# Tuning a three-aromatic interface: mutations on a minibinder against an NlpC/P60 domain

The target is an NlpC/P60 domain-containing protein from Lactobacillaceae, a family best known for enzymes that cut cell-wall peptides. The site poses a mixed chemical problem. Its floor is rich in exposed aromatic rings and prolines, which call for greasy or aromatic partners. Among them sit charged side chains of both signs and loop backbone that still wants hydrogen bonds. A binder must cover the rings without stranding the polar groups.

Nothing here was measured: the structures are models, and every effect quoted rests on the interface score a structure predictor gives them.

Target sequence: MTASQRTAIVNAALKYAGQDIPYVWGRKTPAGFDCSGLAAWVFNDAGLSLPSYTVSEEAYVSTTDVKTPADVITTAQPGDLLFWGDHGSSWHVAIYIGNGQYVAAPAPGYNVRVENVTTGFMPAFVGSYNA

Starting binder, a 94-residue minibinder: SKEDEKILEEFVKMLKKNVKKYLKSEDPPIRIRIFLFGFFGNVLEQKGLPFELLKKKLREVAKIYEKYEKSKSKFEEVVDENIKAYEELIKEQQ

Co-folded model of the target and the binder:
Amino acid sequence: MTASQRTAIVNAALKYAGQDIPYVWGRKTPAGFDCSGLAAWVFNDAGLSLPSYTVSEEAYVSTTDVKTPADVITTAQPGDLLFWGDHGSSWHVAIYIGNGQYVAAPAPGYNVRVENVTTGFMPAFVGSYNA
Amino acid sequence: SKEDEKILEEFVKMLKKNVKKYLKSEDPPIRIRIFLFGFFGNVLEQKGLPFELLKKKLREVAKIYEKYEKSKSKFEEVVDENIKAYEELIKEQQ
């Protein structure tokens, strides 16, 4: 990805985090997102093809495993994806925005929001778009 | 169907392990919900499970999770609302 593409992805993610968009299970649009739907929408809006399911999204990225928040900070660049779960069986995805922070559509009852990478809820790997 | 039930038993084992892990997190309700809905939604697409079986299992898990929460939880209501929303999505695609 180019620096301009990374900026576009981060700005779009932050825009949606500011709009009180609810998490809705299985929904893939700004009327309501699940985690993979948000990622797909933001990437597609930037002109990058990405499917709307976490396991399918794994095929569009080069991955690097992480174990601590410091690993994420040293490994990920803004616009990279963070994945939770095992390779081939991920169950959560978020857009890394730098400084140990990410934007996600987290779960029912919550809106799209900025979160910090924490030891209590660690992603398993970083994905850099390369499709 | 027997293969579907075996797959869901494996999911229930993984769920119990992850629920136990996230009960120790700073904000267990959000982390457990992320796992449950993310796991059932995204892995379901990969495994092709019947939605009616998934719906039944998600409700069973909701009852188990409520036993671990100290505050009155609306978790079953959240589950039912999201199942209904997903059913509406399926109808829109027909």

In the starting model, helix 2 of the binder does most of the work. Ile34 lies against target Trp91, His92, Pro106 and Phe121, while Phe37 covers target Trp25 and Pro108. Arg31 forms a salt bridge with target Glu115, although target Arg113 is also close. Tyr22 on helix 1 reaches target Trp91 and Phe121, and helix 4 lines target Trp25, Gly26 and Arg27. Each variant below is built on the best design so far and compared with it.

## 1. p.Ala85Leu + p.Tyr86Gln

Both positions are on binder helix 4. Ala85 makes a backbone hydrogen bond to target Arg27, and Tyr86 rests against target Trp25 and Gly26.

Within the binder, the p.Ala85Leu + p.Tyr86Gln change is predicted to leave its affinity for the target about the same, so the best design so far stays as it was. Leu85 makes only light contact with target Val24 and Arg27, and Gln86 keeps Trp25 but loses Gly26. Elsewhere, Asn42 gains a hydrogen bond to the backbone of target Thr54 and Gln46 lets go of Val55. Contact with the large Trp25 ring survives, which may be why little changes.

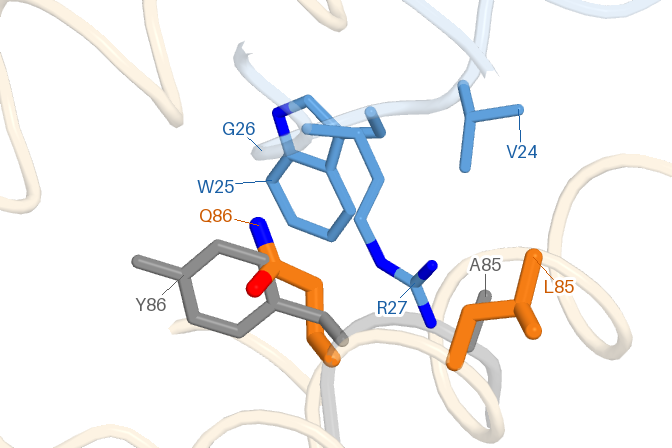
Close-up of p.Ala85Leu and p.Tyr86Gln near target Val24, Trp25, Gly26 and Arg27, with the old side chains gray, the new ones orange and the target's residues blue. Only one of the repeated predictions is pictured each time, with dashes for its possible hydrogen bonds; the text goes by what most predictions agree on, which may be fewer bonds.

## 2. p.Arg33His + p.Glu45Val + p.Gln46His + p.Tyr86Asn

Arg33 and Glu45 are on binder helix 2, Gln46 is in the loop after it, and Tyr86 is on helix 4. Arg33 hydrogen-bonds to the backbone of target Pro108, Glu45 lies against Tyr53, Gln46 against Val55, and Tyr86 against Trp25 and Gly26.

Carrying p.Arg33His + p.Glu45Val + p.Gln46His + p.Tyr86Asn, the binder is predicted to bind worse than the best design so far, and the set is dropped. His33 only grazes target Ala107, Val45 has no lasting partner, His46 moves to Tyr53, and Asn86 keeps Trp25 alone. Asn42 now meets Tyr53 and Leu89 meets Trp25, but Ile30 loses Pro106, Ile34 loses Trp91 and Leu58 loses Trp25. The missing Arg33 hydrogen bond may contribute, though four mutations together cannot be separated.

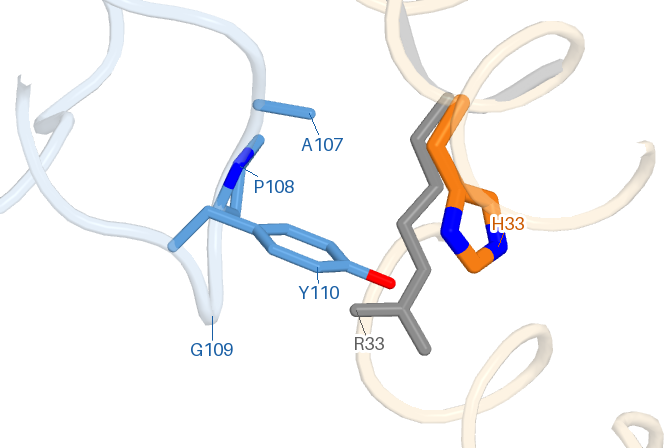
Close-up of p.Arg33His near target Ala107, Pro108, Gly109 and Tyr110.

## 3. p.Glu3Lys + p.Asn42Arg + p.Gln46Ile + p.Leu89Lys

Glu3, on binder helix 1, has no steady target contact. Asn42 on helix 2 hydrogen-bonds to target Thr54, Gln46 touches Val55, and Leu89 on helix 4 covers Gly26 and Arg27.

The effect of p.Glu3Lys + p.Asn42Arg + p.Gln46Ile + p.Leu89Lys on binding, judged against the best design so far, is predicted to be neutral, and nothing is carried forward. Arg42 hydrogen-bonds to the backbone of target Ser89 and lies along Ser89 and Trp91. Lys89 shifts to Trp25, while Lys3 and Ile46 find no steady partner. Ile30, Ile34 and Leu58 lose the same contacts as in the previous variant, so those losses alone are a poor explanation for that one's lower prediction. Here, Arg42's new contacts may offset them.

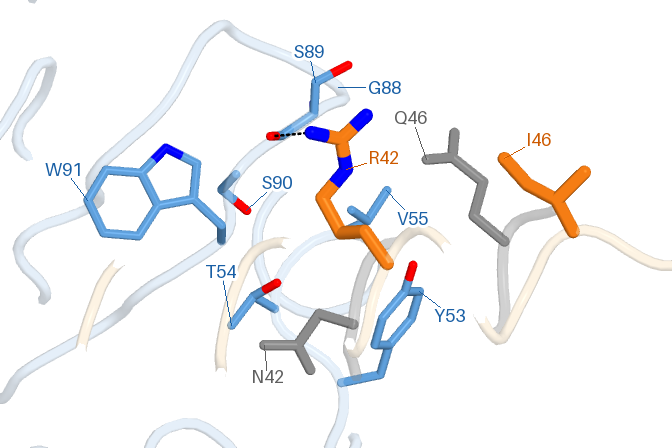
Close-up of p.Asn42Arg and p.Gln46Ile near target Tyr53, Thr54, Val55, Gly88, Ser89, Ser90 and Trp91.

## 4. p.Arg31Lys + p.Ile34Glu + p.Phe51Leu + p.Tyr86Gly

Arg31 and Ile34 are neighbors on binder helix 2. Arg31 pairs with target Glu115 and covers Phe121; Ile34 sits among Trp91, His92, Pro106 and Phe121. Phe51, on helix 3, has no steady target contact, and Tyr86 covers Trp25 and Gly26.

Scored the p.Arg31Lys + p.Ile34Glu + p.Phe51Leu + p.Tyr86Gly variant; predicted verdict: strongly detrimental. The best design so far is unchanged. The model no longer places the binder reliably, so there are no new contacts to interpret. A plausible inference is that Glu34 puts a negative charge where the target offers mostly nonpolar surface, but the other three mutations may share the blame.

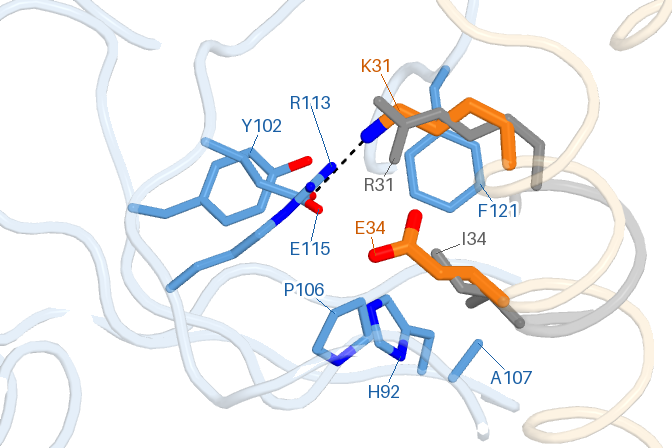
Close-up of p.Arg31Lys and p.Ile34Glu near target His92, Tyr102, Pro106, Ala107, Arg113, Glu115 and Phe121.

## 5. p.Ile34Thr + p.Glu45Asn

Both residues are on binder helix 2: Ile34 in the pocket just described, and Glu45 against target Tyr53.

Against the target, the p.Ile34Thr + p.Glu45Asn variant is expected to perform on par with the best design so far, which therefore stays in place. Thr34 gives up Trp91 but keeps His92, Pro106 and Phe121, and its side chain adds a hydrogen bond to the backbone of Pro106. Asn45 has no steady contact, and Gln46 loses Val55. The new hydrogen bond probably compensates for some lost nonpolar contact.

## 6. p.Ile30Leu + p.Glu45Asn

Ile30, at the start of binder helix 2, touches target Pro106 and Tyr110. Glu45, further along the helix, again starts against Tyr53.

What the p.Ile30Leu + p.Glu45Asn variant does to binding, relative to the best design so far, is improve it, according to the prediction. Both mutations are carried forward. Leu30 keeps Tyr110 but loses Pro106, and Asn45 stays against Tyr53. The contact list shows no net gain, so it does not explain the improvement. Asn45 also appears in the neutral variant before this one, but that does not isolate Leu30 as the cause.

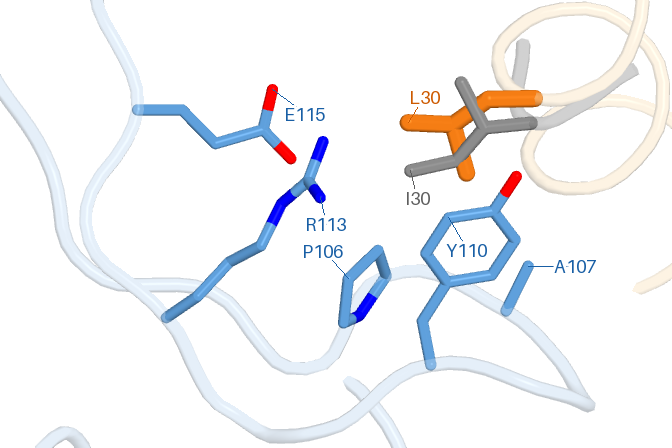
Close-up of p.Ile30Leu near target Pro106, Ala107, Tyr110, Arg113 and Glu115.

## 7. p.Arg31Gly + p.Gly41Ile

Arg31 holds the salt bridge to target Glu115, close to Arg113, and covers Phe121. Gly41, also on binder helix 2, only brushes Trp25.

Within the binder, the p.Arg31Gly + p.Gly41Ile change is predicted to decrease its affinity for the target, and it is not kept. Gly31 retains a faint touch on Phe121, while Ile41 gains proper contact with Trp25. Losing the charge pair with Glu115 probably costs more than the added nonpolar contact returns.

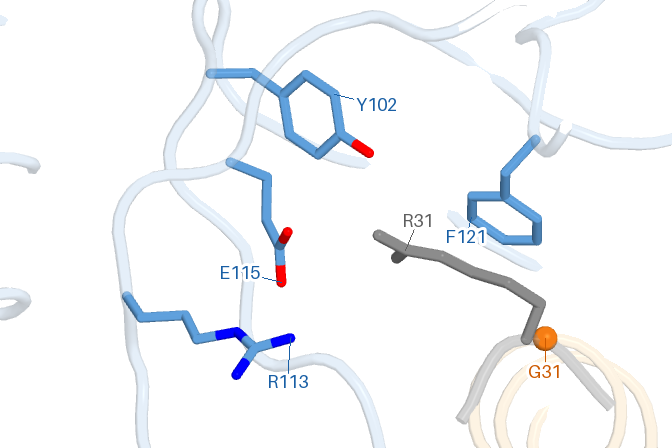
Close-up of p.Arg31Gly near target Tyr102, Arg113, Glu115 and Phe121.

## 8. p.Gly38Val + p.Phe39Tyr

These adjacent residues on binder helix 2 both face target Trp91, Gly38 lightly and Phe39 with firm contact.

Carrying p.Gly38Val + p.Phe39Tyr, the binder is predicted to bind far worse than the best design so far, which is retained. The predicted placement is too uncertain to read contacts from. Valine is bulkier than glycine, so crowding near Trp91 is one possible cause, but the pair is not separated.

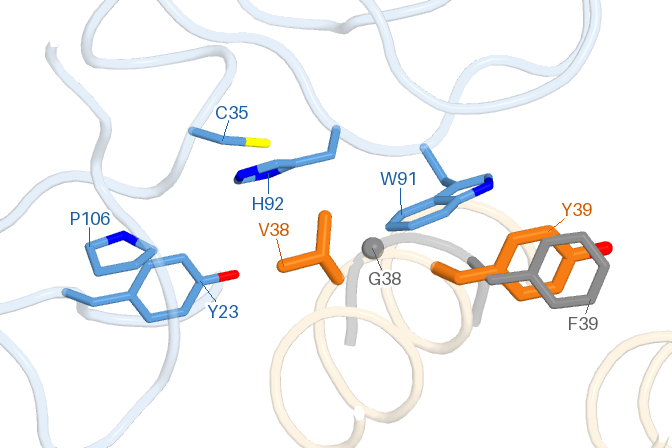
Close-up of p.Gly38Val and p.Phe39Tyr near target Tyr23, Cys35, Trp91, His92 and Pro106.

## 9. p.Tyr22Phe + p.Ile34Arg

Tyr22, on binder helix 1, covers target Trp91 and Phe121. Ile34, on helix 2, fills the space between Trp91, His92, Pro106 and Phe121.

The effect of p.Tyr22Phe + p.Ile34Arg on binding, judged against the best design so far, is predicted to be a large reduction. Neither mutation is kept. Phe22 loses steady contact. Arg34 hydrogen-bonds to His92, stays against His92, Pro106 and Phe121, and pairs with Glu115 while sitting near Arg113. But Arg31 loses its own pairing with Glu115, and Glu26 loses a hydrogen bond to Thr118. The new arginine seems to replace an existing charge pair rather than add one.

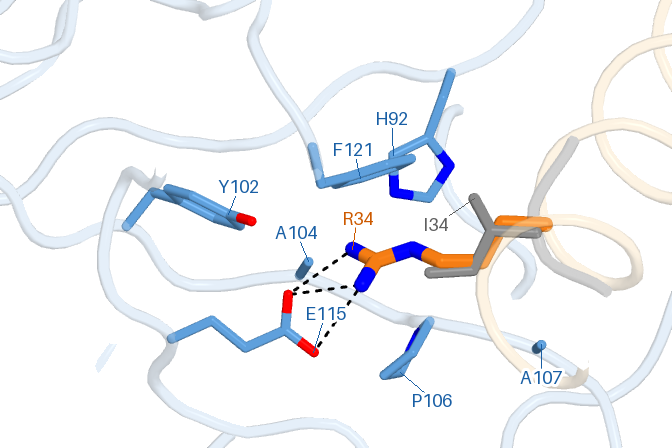
Close-up of p.Ile34Arg near target His92, Tyr102, Ala104, Pro106, Ala107, Glu115 and Phe121.

## 10. p.Ile34Thr + p.Phe37Tyr + p.Asn42Ile + p.Asn82Thr

Three of these are on binder helix 2. Ile34 occupies its usual pocket; Phe37 makes a backbone hydrogen bond to target Trp25 and covers Trp25 and Pro108; Asn42 now hydrogen-bonds to the backbones of Ser89 and Ser90. Asn82, on helix 4, touches Trp25 and Pro108.

Scored the p.Ile34Thr + p.Phe37Tyr + p.Asn42Ile + p.Asn82Thr variant; predicted verdict: beneficial. All four mutations join the best design so far. Thr34 touches His92 and Phe121 and hydrogen-bonds to the backbone of Pro106. Tyr37 keeps all of Phe37's contacts, Ile42 covers Ser89 and Trp91, and Thr82 has no steady partner. Asn18 gains Trp91, and Ala85 and Leu89 gain Trp25; Phe39 loses Trp91, Val78 loses Pro108 and Leu89 loses Gly26. Nonpolar Ile42 against the Trp91 ring is a likely contributor, though no variant isolates it.

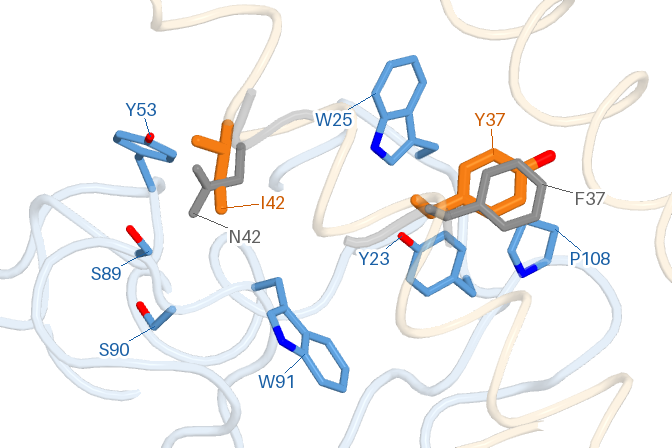
Close-up of p.Phe37Tyr and p.Asn42Ile near target Tyr23, Trp25, Tyr53, Ser89, Ser90, Trp91 and Pro108.

## 11. p.Leu30Pro + p.Arg31Met + p.Thr34Leu + p.Phe39Ile

All four are on binder helix 2. Leu30 touches target Tyr110, Arg31 pairs with Glu115 and covers Phe121, Thr34 meets His92, Phe121 and the Pro106 backbone, and Phe39 now only skims Trp91.

Against the target, the p.Leu30Pro + p.Arg31Met + p.Thr34Leu + p.Phe39Ile variant is expected to perform far worse than the best design so far, which stands. The model gives no dependable placement, hence no contacts to compare. Proline fits poorly inside a helix, and Met31 cannot replace arginine's charge; either could matter.

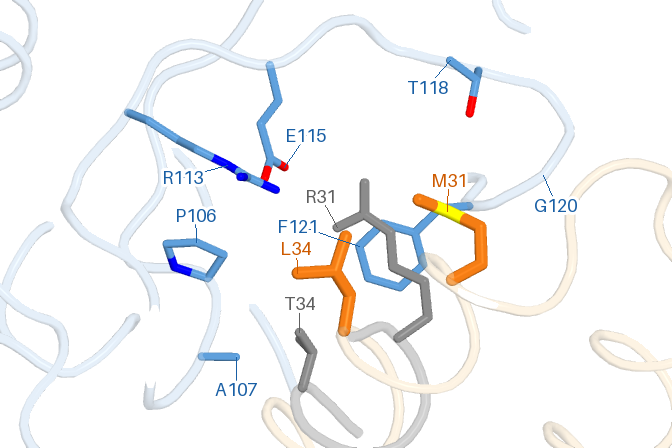
Close-up of p.Arg31Met and p.Thr34Leu near target Pro106, Ala107, Arg113, Glu115, Thr118, Gly120 and Phe121.

## 12. p.Asn18Asp + p.Asp27Ser + p.Arg33Asp + p.Leu44Glu

Asn18, on binder helix 1, lies against target Trp91. Asp27, in the following loop, lightly meets Tyr110. On helix 2, Arg33 grazes Ala107 and Pro108, and Leu44 has no steady target contact.

What the p.Asn18Asp + p.Asp27Ser + p.Arg33Asp + p.Leu44Glu variant does to binding, relative to the best design so far, is reduce it by a large predicted margin. The set is left out. Asp18 hydrogen-bonds to Trp91, Ser27 behaves like Asp27, Asp33 still grazes Ala107, and Glu44 reaches Trp25. Ser25 gains Gly120, Leu30 gains Pro106 and Phe51 gains Trp25, but Ala85, Tyr86 and Leu89 all lose Trp25. Helix 4's retreat from that ring is the likeliest visible cause.

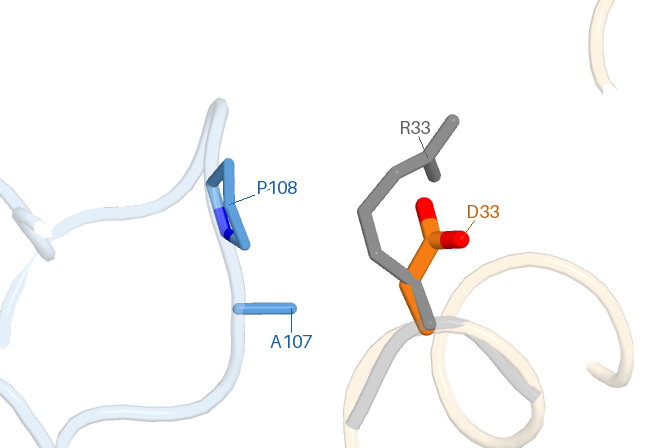
Close-up of p.Arg33Asp near target Ala107 and Pro108.

## 13. p.Tyr22Phe + p.Leu30Ile + p.Thr34Ser + p.Phe40Ala

Tyr22 covers target Trp91 and Phe121 from binder helix 1. On helix 2, Leu30 touches Tyr110, Thr34 serves His92, Phe121 and the Pro106 backbone, and Phe40 covers Trp25.

Within the binder, the p.Tyr22Phe + p.Leu30Ile + p.Thr34Ser + p.Phe40Ala change is predicted to decrease its affinity for the target by a wide margin, so it is discarded. Phe22 keeps only Trp91. Ile30 touches Pro106 as well as Tyr110, and Ser34 keeps the Pro106 hydrogen bond and Phe121 but loses His92. Ala40 hardly reaches Trp25. Lys17 also loses its salt bridge to Asp86, and Asn18 loses Trp91. Shrinking an aromatic side chain beside Trp25 probably hurts, though it is not the only change.

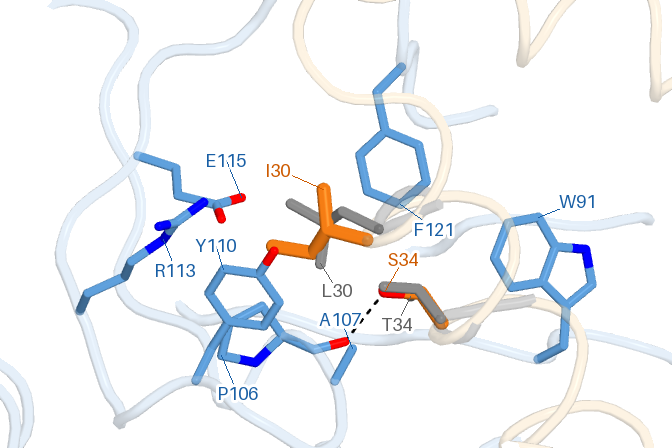
Close-up of p.Leu30Ile and p.Thr34Ser near target Trp91, Pro106, Ala107, Tyr110, Arg113, Glu115 and Phe121.

## 14. p.Tyr22Phe + p.Arg31Lys

Tyr22 on binder helix 1 and Arg31 on helix 2 both lie against target Phe121. Tyr22 also covers Trp91, and Arg31 pairs with Glu115 near Arg113.

Carrying p.Tyr22Phe + p.Arg31Lys, the binder is predicted to bind far worse than the best design so far, which does not change. Phe22 keeps both of its partners. Lys31 keeps Phe121 and remains near Arg113, but no longer pairs with Glu115. Met14 gains Trp91, Ser25 gains Gly120 and Thr34 gains Pro106, while Asn18 loses Trp91, Ala85 loses Trp25 and Glu92 loses its salt bridge to Arg27. Lys31 appears to keep the repulsion from Arg113 without the compensating attraction.

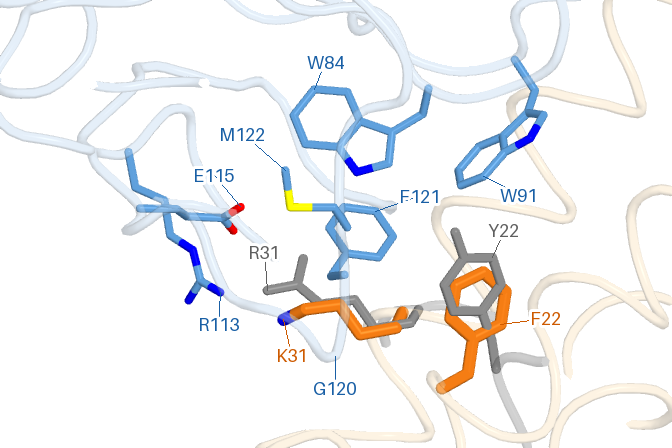
Close-up of p.Tyr22Phe and p.Arg31Lys near target Trp84, Trp91, Arg113, Glu115, Gly120, Phe121 and Met122.

## 15. p.Lys84Glu + p.Gln93Glu

Both residues are on binder helix 4, and neither has a steady target contact.

The effect of p.Lys84Glu + p.Gln93Glu on binding, judged against the best design so far, is predicted to be a reduction, and the pair is rejected. Neither glutamate finds a target partner. The one recorded difference is that nearby Glu92 loses its salt bridge to target Arg27. That loss may matter, but the contacts do not show why the new charges would cause it.

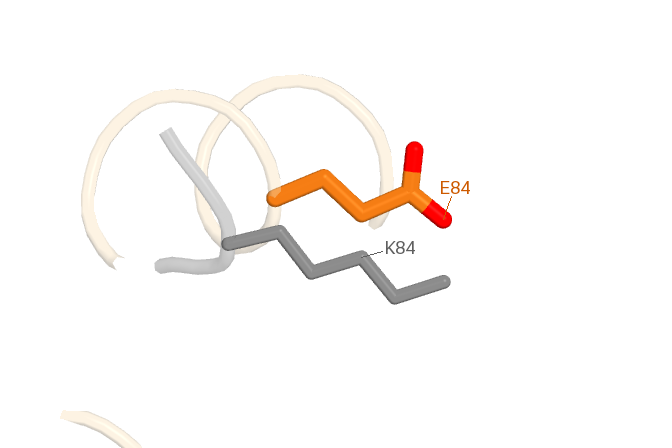
Close-up of p.Lys84Glu, with no target residue close enough to be drawn.

## 16. p.Leu30Tyr + p.Arg31Trp + p.Tyr37Val + p.Gly41Gln

All four are on binder helix 2. Leu30 meets target Tyr110, Arg31 pairs with Glu115 and covers Phe121, Tyr37 covers Trp25 and Pro108 with a backbone hydrogen bond to Trp25, and Gly41 skims Trp25 and Tyr53.

Scored the p.Leu30Tyr + p.Arg31Trp + p.Tyr37Val + p.Gly41Gln variant; predicted verdict: detrimental. The best design so far remains in use. Tyr30 touches Pro106, Tyr110 and Glu115 and hydrogen-bonds to Glu115; Trp31 keeps only Phe121. Val37 retains Tyr37's contacts and adds Tyr23, while Gln41 covers Trp25 and hydrogen-bonds to Asp34 and Ser36. Met14 gains Trp91, Thr34 gains Pro106 and Thr82 gains Trp25; Lys17 loses Asp86 and Asn18 loses Trp91. Despite many new contacts, the lost Arg31 charge pair may not be replaced by Tyr30's hydrogen bond.

## 17. p.Ser25His + p.Asn45Leu

Ser25, in the binder loop after helix 1, lightly touches target Gly120. Asn45, on helix 2, lies against Tyr53.

Against the target, the p.Ser25His + p.Asn45Leu variant is expected to perform worse than the best design so far, and neither mutation is adopted. His25 makes firmer contact with Gly120, and Leu45 swaps Tyr53 for Trp25. Gln46 gains Tyr53 and hydrogen bonds to Thr54 and the Val55 backbone, while Lys17 loses its salt bridge to Asp86. On balance the contacts look no poorer, so they do not explain the result well.

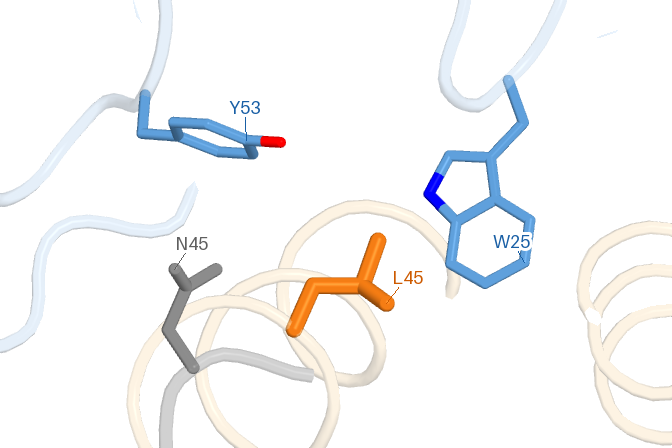
Close-up of p.Asn45Leu near target Trp25 and Tyr53.

## 18. p.Thr34Ala + p.Gly38Arg + p.Ile42Leu + p.Asn45Ile

All four are on binder helix 2. Thr34 meets target His92, Phe121 and the Pro106 backbone, Gly38 lightly touches Trp91, Ile42 covers Ser89 and Trp91, and Asn45 lies against Tyr53.

What the p.Thr34Ala + p.Gly38Arg + p.Ile42Leu + p.Asn45Ile variant does to binding, relative to the best design so far, is reduce it severely, by prediction. None of it is kept. Ala34 only grazes Trp91, Pro106 and Ala107. Arg38 lies against Cys35 and Trp91 and hydrogen-bonds to Thr54 and the Trp91 backbone. Leu42 has light contacts with Val55, Ser89 and Ser90, and Ile45 has none that last. Ser25 gains Gly120, but Asn18 loses Trp91, Phe40 loses Trp25 and Tyr37 loses its backbone hydrogen bond to Trp25. Arg38's bulk may disturb its neighbors, outweighing its own new bonds.

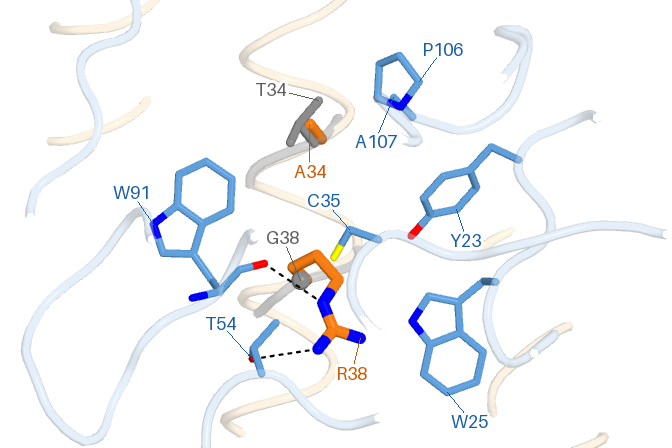
Close-up of p.Thr34Ala and p.Gly38Arg near target Tyr23, Trp25, Cys35, Thr54, Trp91, Pro106 and Ala107.

## The final design

The overall best is the design from variant 10. It differs from the start by p.Ile30Leu + p.Ile34Thr + p.Phe37Tyr + p.Asn42Ile + p.Glu45Asn + p.Asn82Thr, and is predicted to bind far better than the start, with a confidently modelled interface.

Final binder sequence: SKEDEKILEEFVKMLKKNVKKYLKSEDPPLRIRTFLYGFFGIVLNQKGLPFELLKKKLREVAKIYEKYEKSKSKFEEVVDETIKAYEELIKEQQ

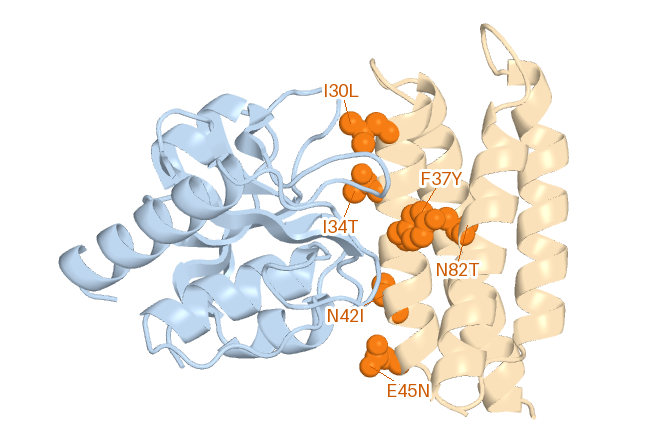
The whole final complex, with the target pale blue, the binder pale orange and the side chains that differ from the start shown as orange spheres.

## What this target wants from a binder

The predictions favor a helix 2 that covers the target's aromatic rings while keeping a few well-placed polar groups. Tyr37 and Phe40 supply aromatic surface at target Trp25, and Ile42 supplies a nonpolar side chain at Trp91. Replacing Phe40 with alanine, or Ile42 with leucine, appears only in variants predicted far worse, though always with other mutations.

Position 31 has the most consistent record. Arginine pairs with target Glu115 and covers Phe121, and every variant with glycine, lysine, methionine or tryptophan there is predicted to be worse. None tests the position alone, but keeping arginine is the safest reading. Tyr22 is similar: phenylalanine appears three times, each in a variant predicted far worse, and always with a partner mutation.

Position 34 suits a small side chain that can both touch Phe121 and hydrogen-bond to the Pro106 backbone. Threonine does this, and the starting isoleucine was also workable. Glutamate and arginine appear there only in strongly reduced variants, so charge looks risky. Leucine at 30 and asparagine at 45 belong to the favored combination, but the contacts do not say why.

Gly38 is best left small, since both valine and arginine accompany large predicted losses. Helix 4 seems more forgiving at 85 and 86, at least in the starting design, but it should stay against Trp25 and keep Glu92 paired with target Arg27. Above all, extra contacts are not enough: several variants gain them and are still predicted to bind worse. What to avoid is trading away the Arg31 charge pair, adding charge at position 34, or putting bulk at position 38.